The target was a DUF1488 domain-containing protein: MEQSLRNFALSHNGQSVTFDIVVQKRAIGCSITRDALERHFWLERGADESHLSKAFGNGQRRITAVAERKALAKGSTHVLITADDFEYR

The starting binder was an antibody Fv: VH: QVQLVQSGAEVKKPGSSVKVSCKASGYSFSSMILSWVRQAPGQGLEYLGIIVISYGQANYNEKFKGRVTITADKSTSTAYMELSSLRSEDTAVYYCARLRHPRSTRNAPPAVWGQGTMVTVSS VL: DVVMTQSPLSLPVTLGQPASISCRSSQSLLGDDGISYLYWFQQRPGQSPRRLIYEASNRDSGVPDRFSGSGSGTDFTLKISRVEAEDVGVYYCMQSEHAPLTFGQGTKLEIK

Folding the sequences together gives this model.
Amino acid sequence: MEQSLRNFALSHNGQSVTFDIVVQKRAIGCSITRDALERHFWLERGADESHLSKAFGNGQRRITAVAERKALAKGSTHVLITADDFEYR
Amino acid sequence: QVQLVQSGAEVKKPGSSVKVSCKASGYSFSSMILSWVRQAPGQGLEYLGIIVISYGQANYNEKFKGRVTITADKSTSTAYMELSSLRSEDTAVYYCARLRHPRSTRNAPPAVWGQGTMVTVSS
Amino acid sequence: DVVMTQSPLSLPVTLGQPASISCRSSQSLLGDDGISYLYWFQQRPGQSPRRLIYEASNRDSGVPDRFSGSGSGTDFTLKISRVEAEDVGVYYCMQSEHAPLTFGQGTKLEIK
Repeated sequence: MEQSLRNFALSHNGQSVTFDIVVQKRAIGCSITRDALERHFWLERGADESHLSKAFGNGQRRITAVAERKALAKGSTHVLITADDFEYR
Repeated sequence: QVQLVQSGAEVKKPGSSVKVSCKASGYSFSSMILSWVRQAPGQGLEYLGIIVISYGQANYNEKFKGRVTITADKSTSTAYMELSSLRSEDTAVYYCARLRHPRSTRNAPPAVWGQGTMVTVSS
Repeated sequence: DVVMTQSPLSLPVTLGQPASISCRSSQSLLGDDGISYLYWFQQRPGQSPRRLIYEASNRDSGVPDRFSGSGSGTDFTLKISRVEAEDVGVYYCMQSEHAPLTFGQGTKLEIK
């Protein structure tokens, strides 16, 4: 079936989810912190890896949009997404 | 084990095109990010471009100004690099390589280089 | 494009002695994730390049521990603690933080 979001992994220390996007034909390596998922995507503190994966999956559309915006602003091929990236302004 | 096997050496005339193939084995091709790099005789390494196989999207070193086209065929696990309007300065060994790993893997997989394809451009 | 400058370009070394190769980038290679996206490759005569070090300081599997990488940001070093005969070849640094990928000019290591 479909798999658009199966292309992500947990970081070695479990403190982030890593994934890839393509922006303007450039491959961008991305990470989103556990803290961001806890503060903005309903992940419970201390939740296990399956809950972390689920929180990422449920928030993927919004997370990907933020990653794309940040990648365009930075010009680098690697982007870290933190809780601050979801603060309104 | 990942292996990248390239097509054989080619001799080409100026103004023509060459298409080098790179077949991946022993690893999921669709998850790869493959780079193309060349090396003129006695010279250093020069980046040509990259393809993200899962997206089918390629990005190119602007130095080549649209002379390079990089594509992939998932059904045969093979990537291709085509260089057009060949000049004698394009004489080089052309490599495909996995130099960047996707962030969607938990561990950094090893870098892998193809064996290289000698392209000689002469009249 | 990010310019990668290696020093020295030619490095004659006596067997058993240490060797050190410098790589400097024109822009920081430090990602906001704290990783420096700098790589070291070895190319023995007549062979394809082989990665030795990834992300500035991590040795690839099967690479002898006499090879080590250090540095962050813009200044990086590859060290060989005791040069052996099989270490002859050309060493390249490469960055992947900024598109397009760019390589240093290469450092040719020779036994004198």

The site lay on several target strands and neighbouring loops. The heavy chain met mainly Thr18 to Gly29, and the light chain Lys74 to Leu80. Numbering is sequential along each chain. All structures and outcomes were computational predictions, and none came from an assay. Each variant was built on and compared with the reference, the best design so far, and its swaps were dropped unless stated otherwise.

## Variant 1

With proline in place of heavy-chain Arg100 and serine in place of light-chain Asp32, predicted affinity was far below that of the starting design. The arginine had hydrogen-bonded to the target's Ala27 backbone, and the aspartate had formed a salt bridge with target Lys74. Neither replacement seemed able to do likewise, although no reliable complex emerged.

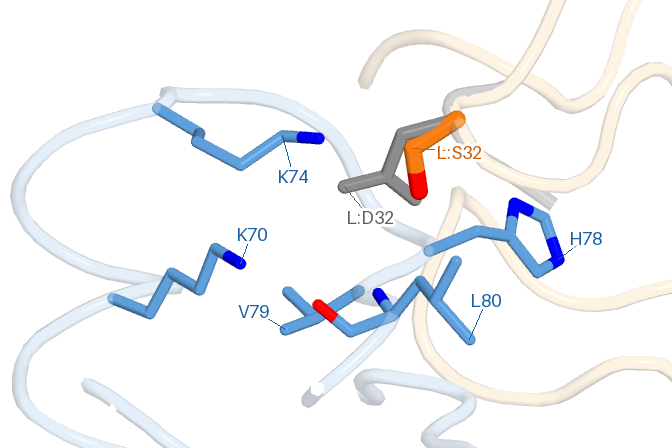
Serine (orange) in place of light-chain Asp32 (gray), overlaid on the earlier pose near target Lys74 and Leu80 (blue). These views use one predicted model apiece and draw its polar contacts as dashes; the text counts only contacts that most of the models share.

## Variant 2

The binder with lysine in place of heavy-chain Val52 and glycine in place of light-chain Ser96 was expected to bind far less avidly. The valine had rested against target Val22 and Ala27, while the serine's backbone bonded to target Thr77. The new pose was uncertain, but a long, charged side chain may have suited that nonpolar spot poorly.

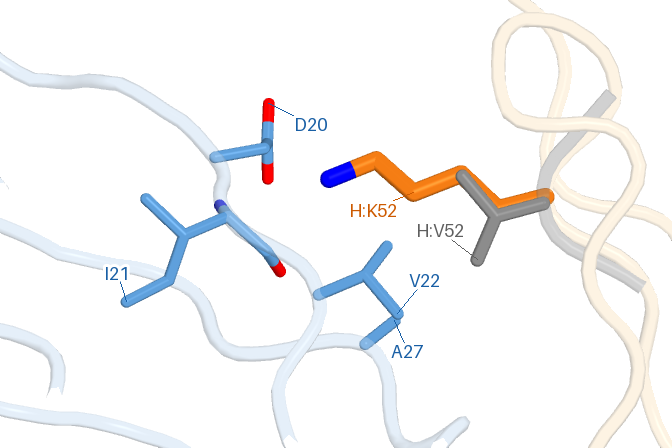
Lysine in place of heavy-chain Val52, overlaid on the earlier pose near target Val22 and Ala27.

## Variant 3

Asparagine in place of heavy-chain Arg100 and proline in place of heavy-chain Arg103 made the binder, by prediction, far worse at holding the target. The first arginine had bonded to target Ala27, and the second's backbone to target Thr18 and Asp20. Proline's lack of an amide hydrogen may have mattered, but the variant could not be placed reliably.

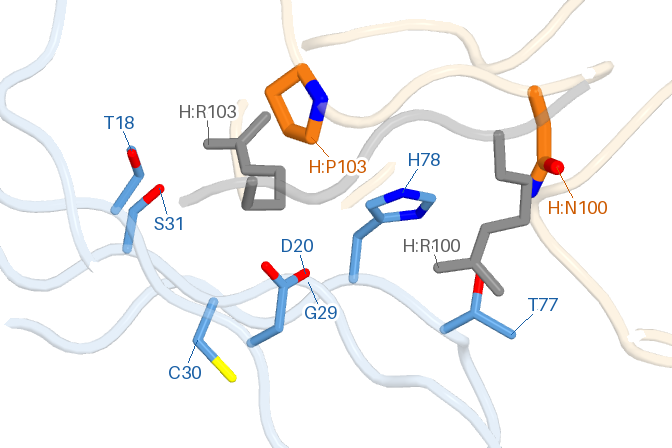
Heavy-chain Asn100 and Pro103, overlaid on the earlier pose near target Thr18 and Asp20.

## Variant 4

With aspartate in place of light-chain Ser96 and tyrosine in place of light-chain Ala99, computed affinity increased greatly. Where alanine had hardly reached the target, tyrosine lay against its Arg26, Ala27 and Thr77 and hydrogen-bonded to the Ala27 backbone. The aspartate's backbone kept the bond to target Thr77 and added one to His78. The ring plausibly filled empty space, though neither swap was tested alone. Both entered the reference.

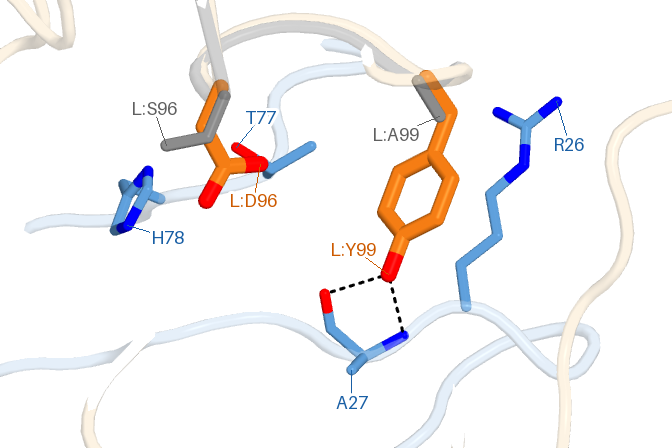
Light-chain Asp96 and Tyr99 with target Arg26, Ala27, Thr77 and His78.

## Variant 5

Tyrosine in place of heavy-chain Asn59 and alanine in place of heavy-chain Pro102 sharply decreased modelled affinity. Tyrosine touched more of the target but lost asparagine's bond to the target's Lys25 backbone. Alanine, like proline, only grazed target Asp20, but may have loosened CDR-H3.

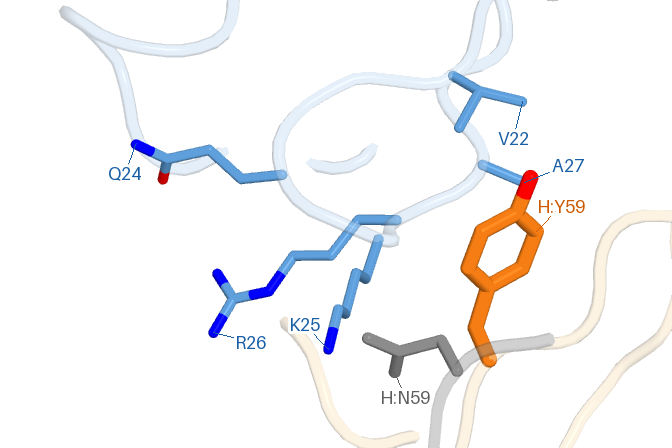
Tyrosine in place of heavy-chain Asn59, with target Lys25 and Arg26.

## Variant 6

With phenylalanine in place of heavy-chain Tyr55 and valine in place of heavy-chain Ala58, predicted affinity was about the same. The ring stayed on target Val22 but lost its bond to the target's Asp20 backbone, suggesting a dispensable hydroxyl. Valine, like alanine, scarcely met target Lys25.

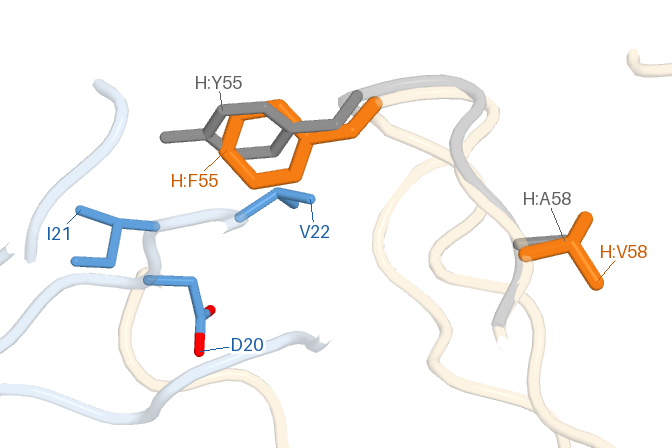
Heavy-chain Phe55 and Val58 with target Asp20 and Val22.

## Variant 7

The binder with glutamate in place of heavy-chain Gln57 and tyrosine in place of light-chain His98 was expected to bind more avidly. Glutamate preserved the contact with target Val22. Histidine had merely brushed target Thr77, whereas tyrosine covered Gly75 and Ser76 in the same loop, a possible source of the gain. Both swaps were carried forward.

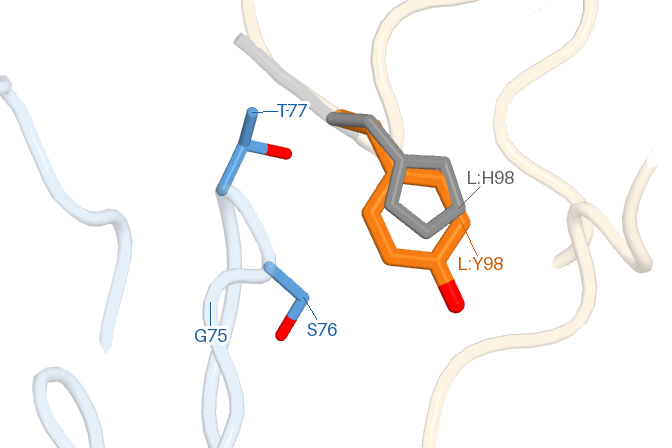
Tyrosine in place of light-chain His98, with target Gly75 and Ser76.

## Variant 8

Leucine in place of heavy-chain Arg100 and valine in place of light-chain Tyr99 were predicted to make the binder worse at holding the target. Both old side chains had bonded to the target's Ala27 backbone, which nonpolar side chains cannot do. Leucine found no lasting contact, and valine reached only target Arg26.

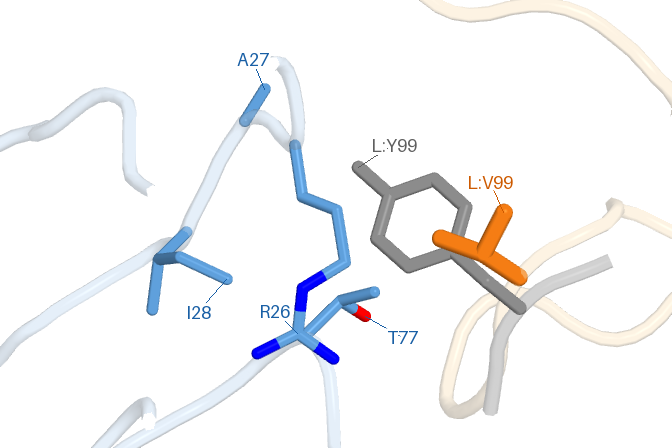
Valine in place of light-chain Tyr99, with target Arg26 and Ala27.

## Variant 9

With lysine in place of heavy-chain Tyr55 and leucine in place of light-chain Glu97, computed affinity increased. Lysine stayed against target Val22, giving up the bond to Asp20. Leucine retained glutamate's backbone bonds to target Thr77 and added contact with Ser76, perhaps fitting that loop more closely. Both swaps joined the reference.

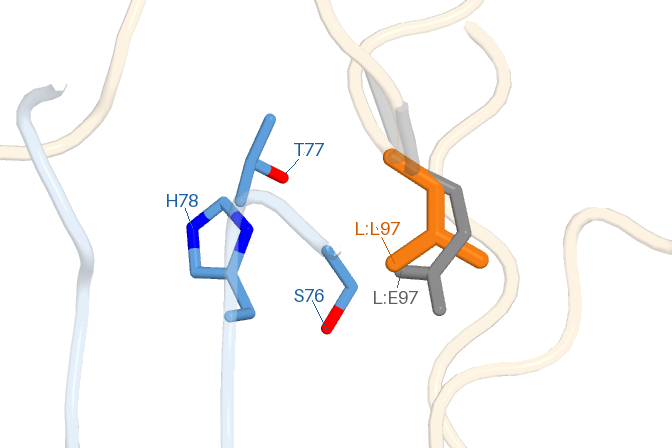
Leucine in place of light-chain Glu97, with target Ser76 and Thr77.

## Variant 10

Valine in place of heavy-chain Thr105 and glycine in place of light-chain Asp33 greatly decreased modelled affinity. Threonine had made little contact, and valine reached target His12, but glycine largely lost aspartate's contact with target Leu80. The binder also shifted, and heavy-chain Arg103 lost contacts with target Thr18 and Phe19, which probably outweighed any gain.

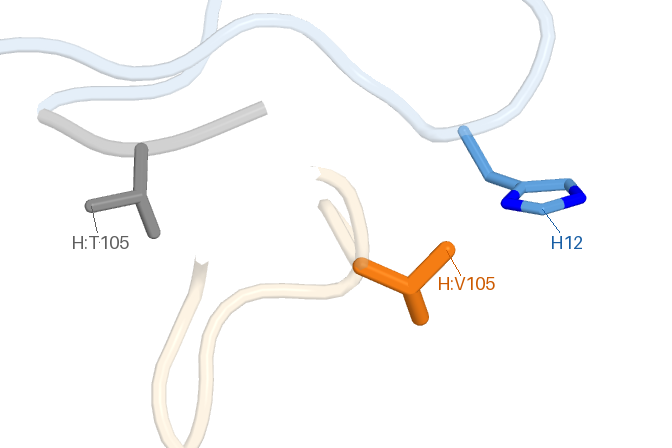
Valine in place of heavy-chain Thr105 near target His12, with the old binder overlaid on the new pose.

## Variant 11

With leucine in place of both heavy-chain Arg103 and Asn107, predicted affinity was lower. The first leucine kept the backbone bonds to target Thr18 and Asp20 but lost hold of Phe19. The second could not replace asparagine's hydrogen bond to target His12. Either loss could have contributed.

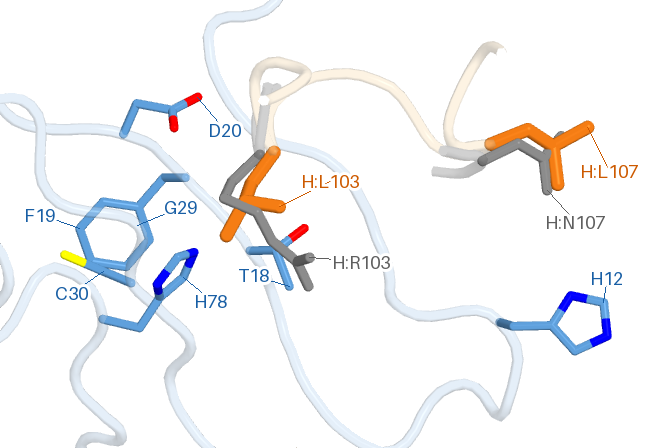
Heavy-chain Leu103 and Leu107 with target His12, Thr18 and Phe19.

## Variant 12

The binder with leucine in place of light-chain Asp32 and valine in place of light-chain Tyr99 was expected to bind far less avidly. Uncharged leucine forfeited the salt bridge to target Lys74 and the bond to the Leu80 backbone. Valine lost the bond to target Ala27 and was apparently too short to span Arg26 and Thr77.

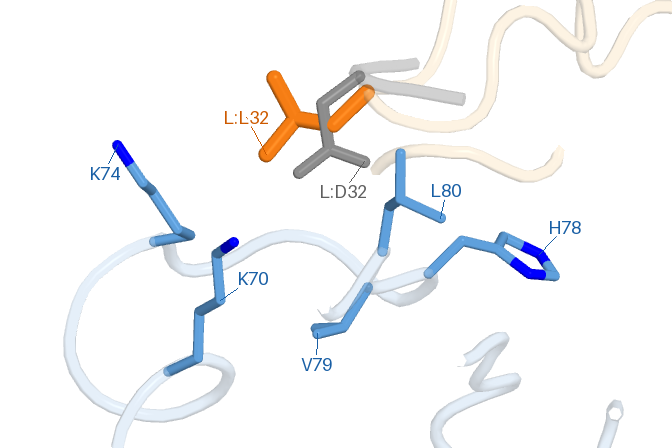
Leucine in place of light-chain Asp32, with target Lys74 and Leu80.

## Variant 13

Asparagine in place of heavy-chain Glu57 and leucine in place of heavy-chain Pro102 left the binder, by prediction, much worse at holding the target. Asparagine still met target Val22. Leucine pressed on target Asp20, which proline had only skimmed, while heavy-chain Arg103 lost its bond to target Thr18. Proline's rigidity may have positioned its neighbour.

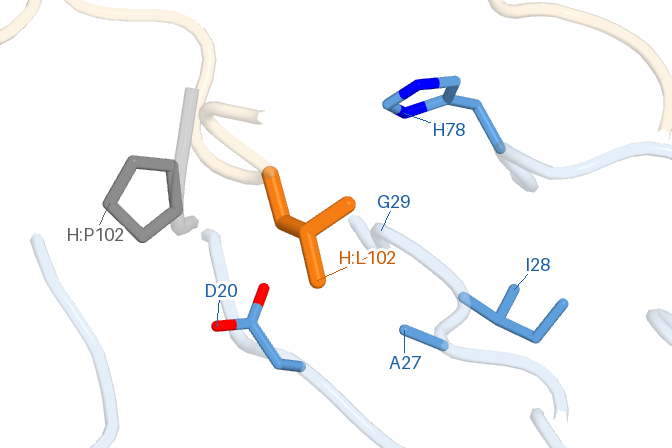
Leucine in place of heavy-chain Pro102, with target Asp20 and Gly29.

## Variant 14

With glutamine in place of heavy-chain Ser104 and lysine in place of light-chain Tyr37, computed affinity fell steeply. Glutamine, perhaps too large, lost serine's contact with target Asn7. Lysine still touched target His78, but may have been a poorer partner for it than an aromatic ring.

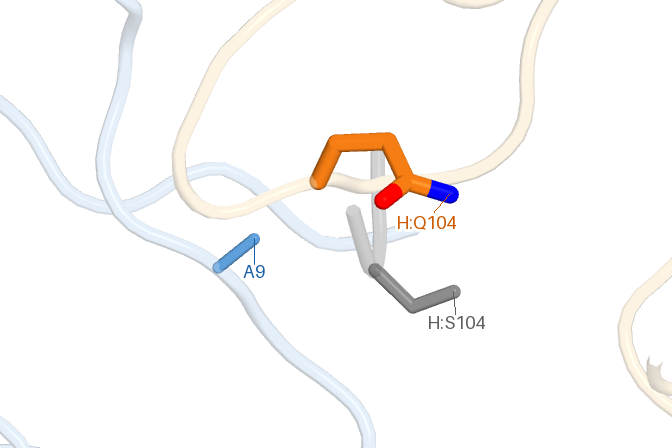
Glutamine in place of heavy-chain Ser104 near target Ala9, with the old binder overlaid on the new pose.

## Variant 15

Glutamine in place of heavy-chain Asn59 and asparagine in place of heavy-chain Arg106 greatly decreased modelled affinity. Glutamine largely lost the contact with target Arg26. The new asparagine still engaged target Leu10 and His12 but lacked arginine's salt bridge to target Glu49, a plausible cost of removing the charge.

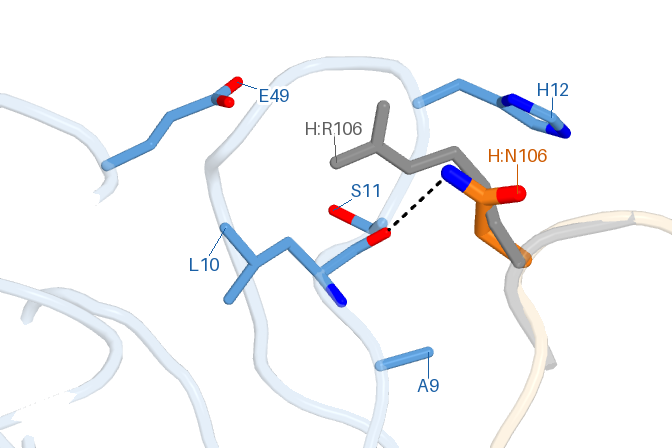
Asparagine in place of heavy-chain Arg106, with target Leu10, His12 and Glu49.

## Variant 16

With proline in place of heavy-chain Arg103 and asparagine in place of light-chain Asp96, predicted affinity was far lower. Asparagine preserved the backbone bond to target Thr77. Proline lost the backbone bonds to target Thr18, Phe19 and Asp20, and the binder shifted, suggesting that this strand had anchored it.

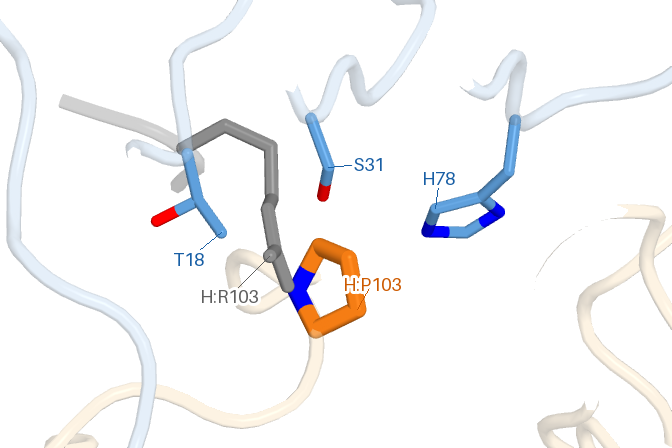
Proline in place of heavy-chain Arg103 near target Thr18 and His78, with the old binder overlaid on the new pose.

## What the predictions favored

Variant 9 was the best design, with predicted binding far better than that of the start. It combined heavy-chain Lys55 and Glu57 with light-chain Asp96, Leu97, Tyr98 and Tyr99: VH: QVQLVQSGAEVKKPGSSVKVSCKASGYSFSSMILSWVRQAPGQGLEYLGIIVISKGEANYNEKFKGRVTITADKSTSTAYMELSSLRSEDTAVYYCARLRHPRSTRNAPPAVWGQGTMVTVSS VL: DVVMTQSPLSLPVTLGQPASISCRSSQSLLGDDGISYLYWFQQRPGQSPRRLIYEASNRDSGVPDRFSGSGSGTDFTLKISRVEAEDVGVYYCMQDLYYPLTFGQGTKLEIK

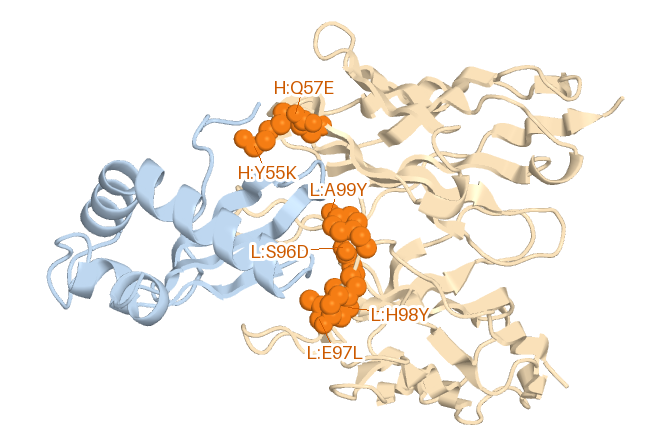
The final complex, with the target pale blue, the binder pale orange and the changed side chains as orange spheres.

Because swaps came in pairs, preferences at single positions remained inferences. In the light chain, the predictions favored an acidic residue at 32 facing target Lys74, tyrosine at 37 beside target His78, and large side chains at 97 to 99 against the target's Ser76 and Thr77 loop, with tyrosine at 99 also bonding to target Ala27.

In the heavy chain, they favored a small nonpolar residue at 52 and arginines at 100, 103 and 106, engaging target Ala27, the Thr18 to Asp20 strand and Glu49, respectively. Proline at 102, serine at 104 and asparagines at 59 and 107 were best retained, whereas 55 accepted either a ring or lysine. The changes to avoid were proline at heavy-chain 103, removal of either salt bridge, and nonpolar replacements for the side chains that bonded to target Ala27.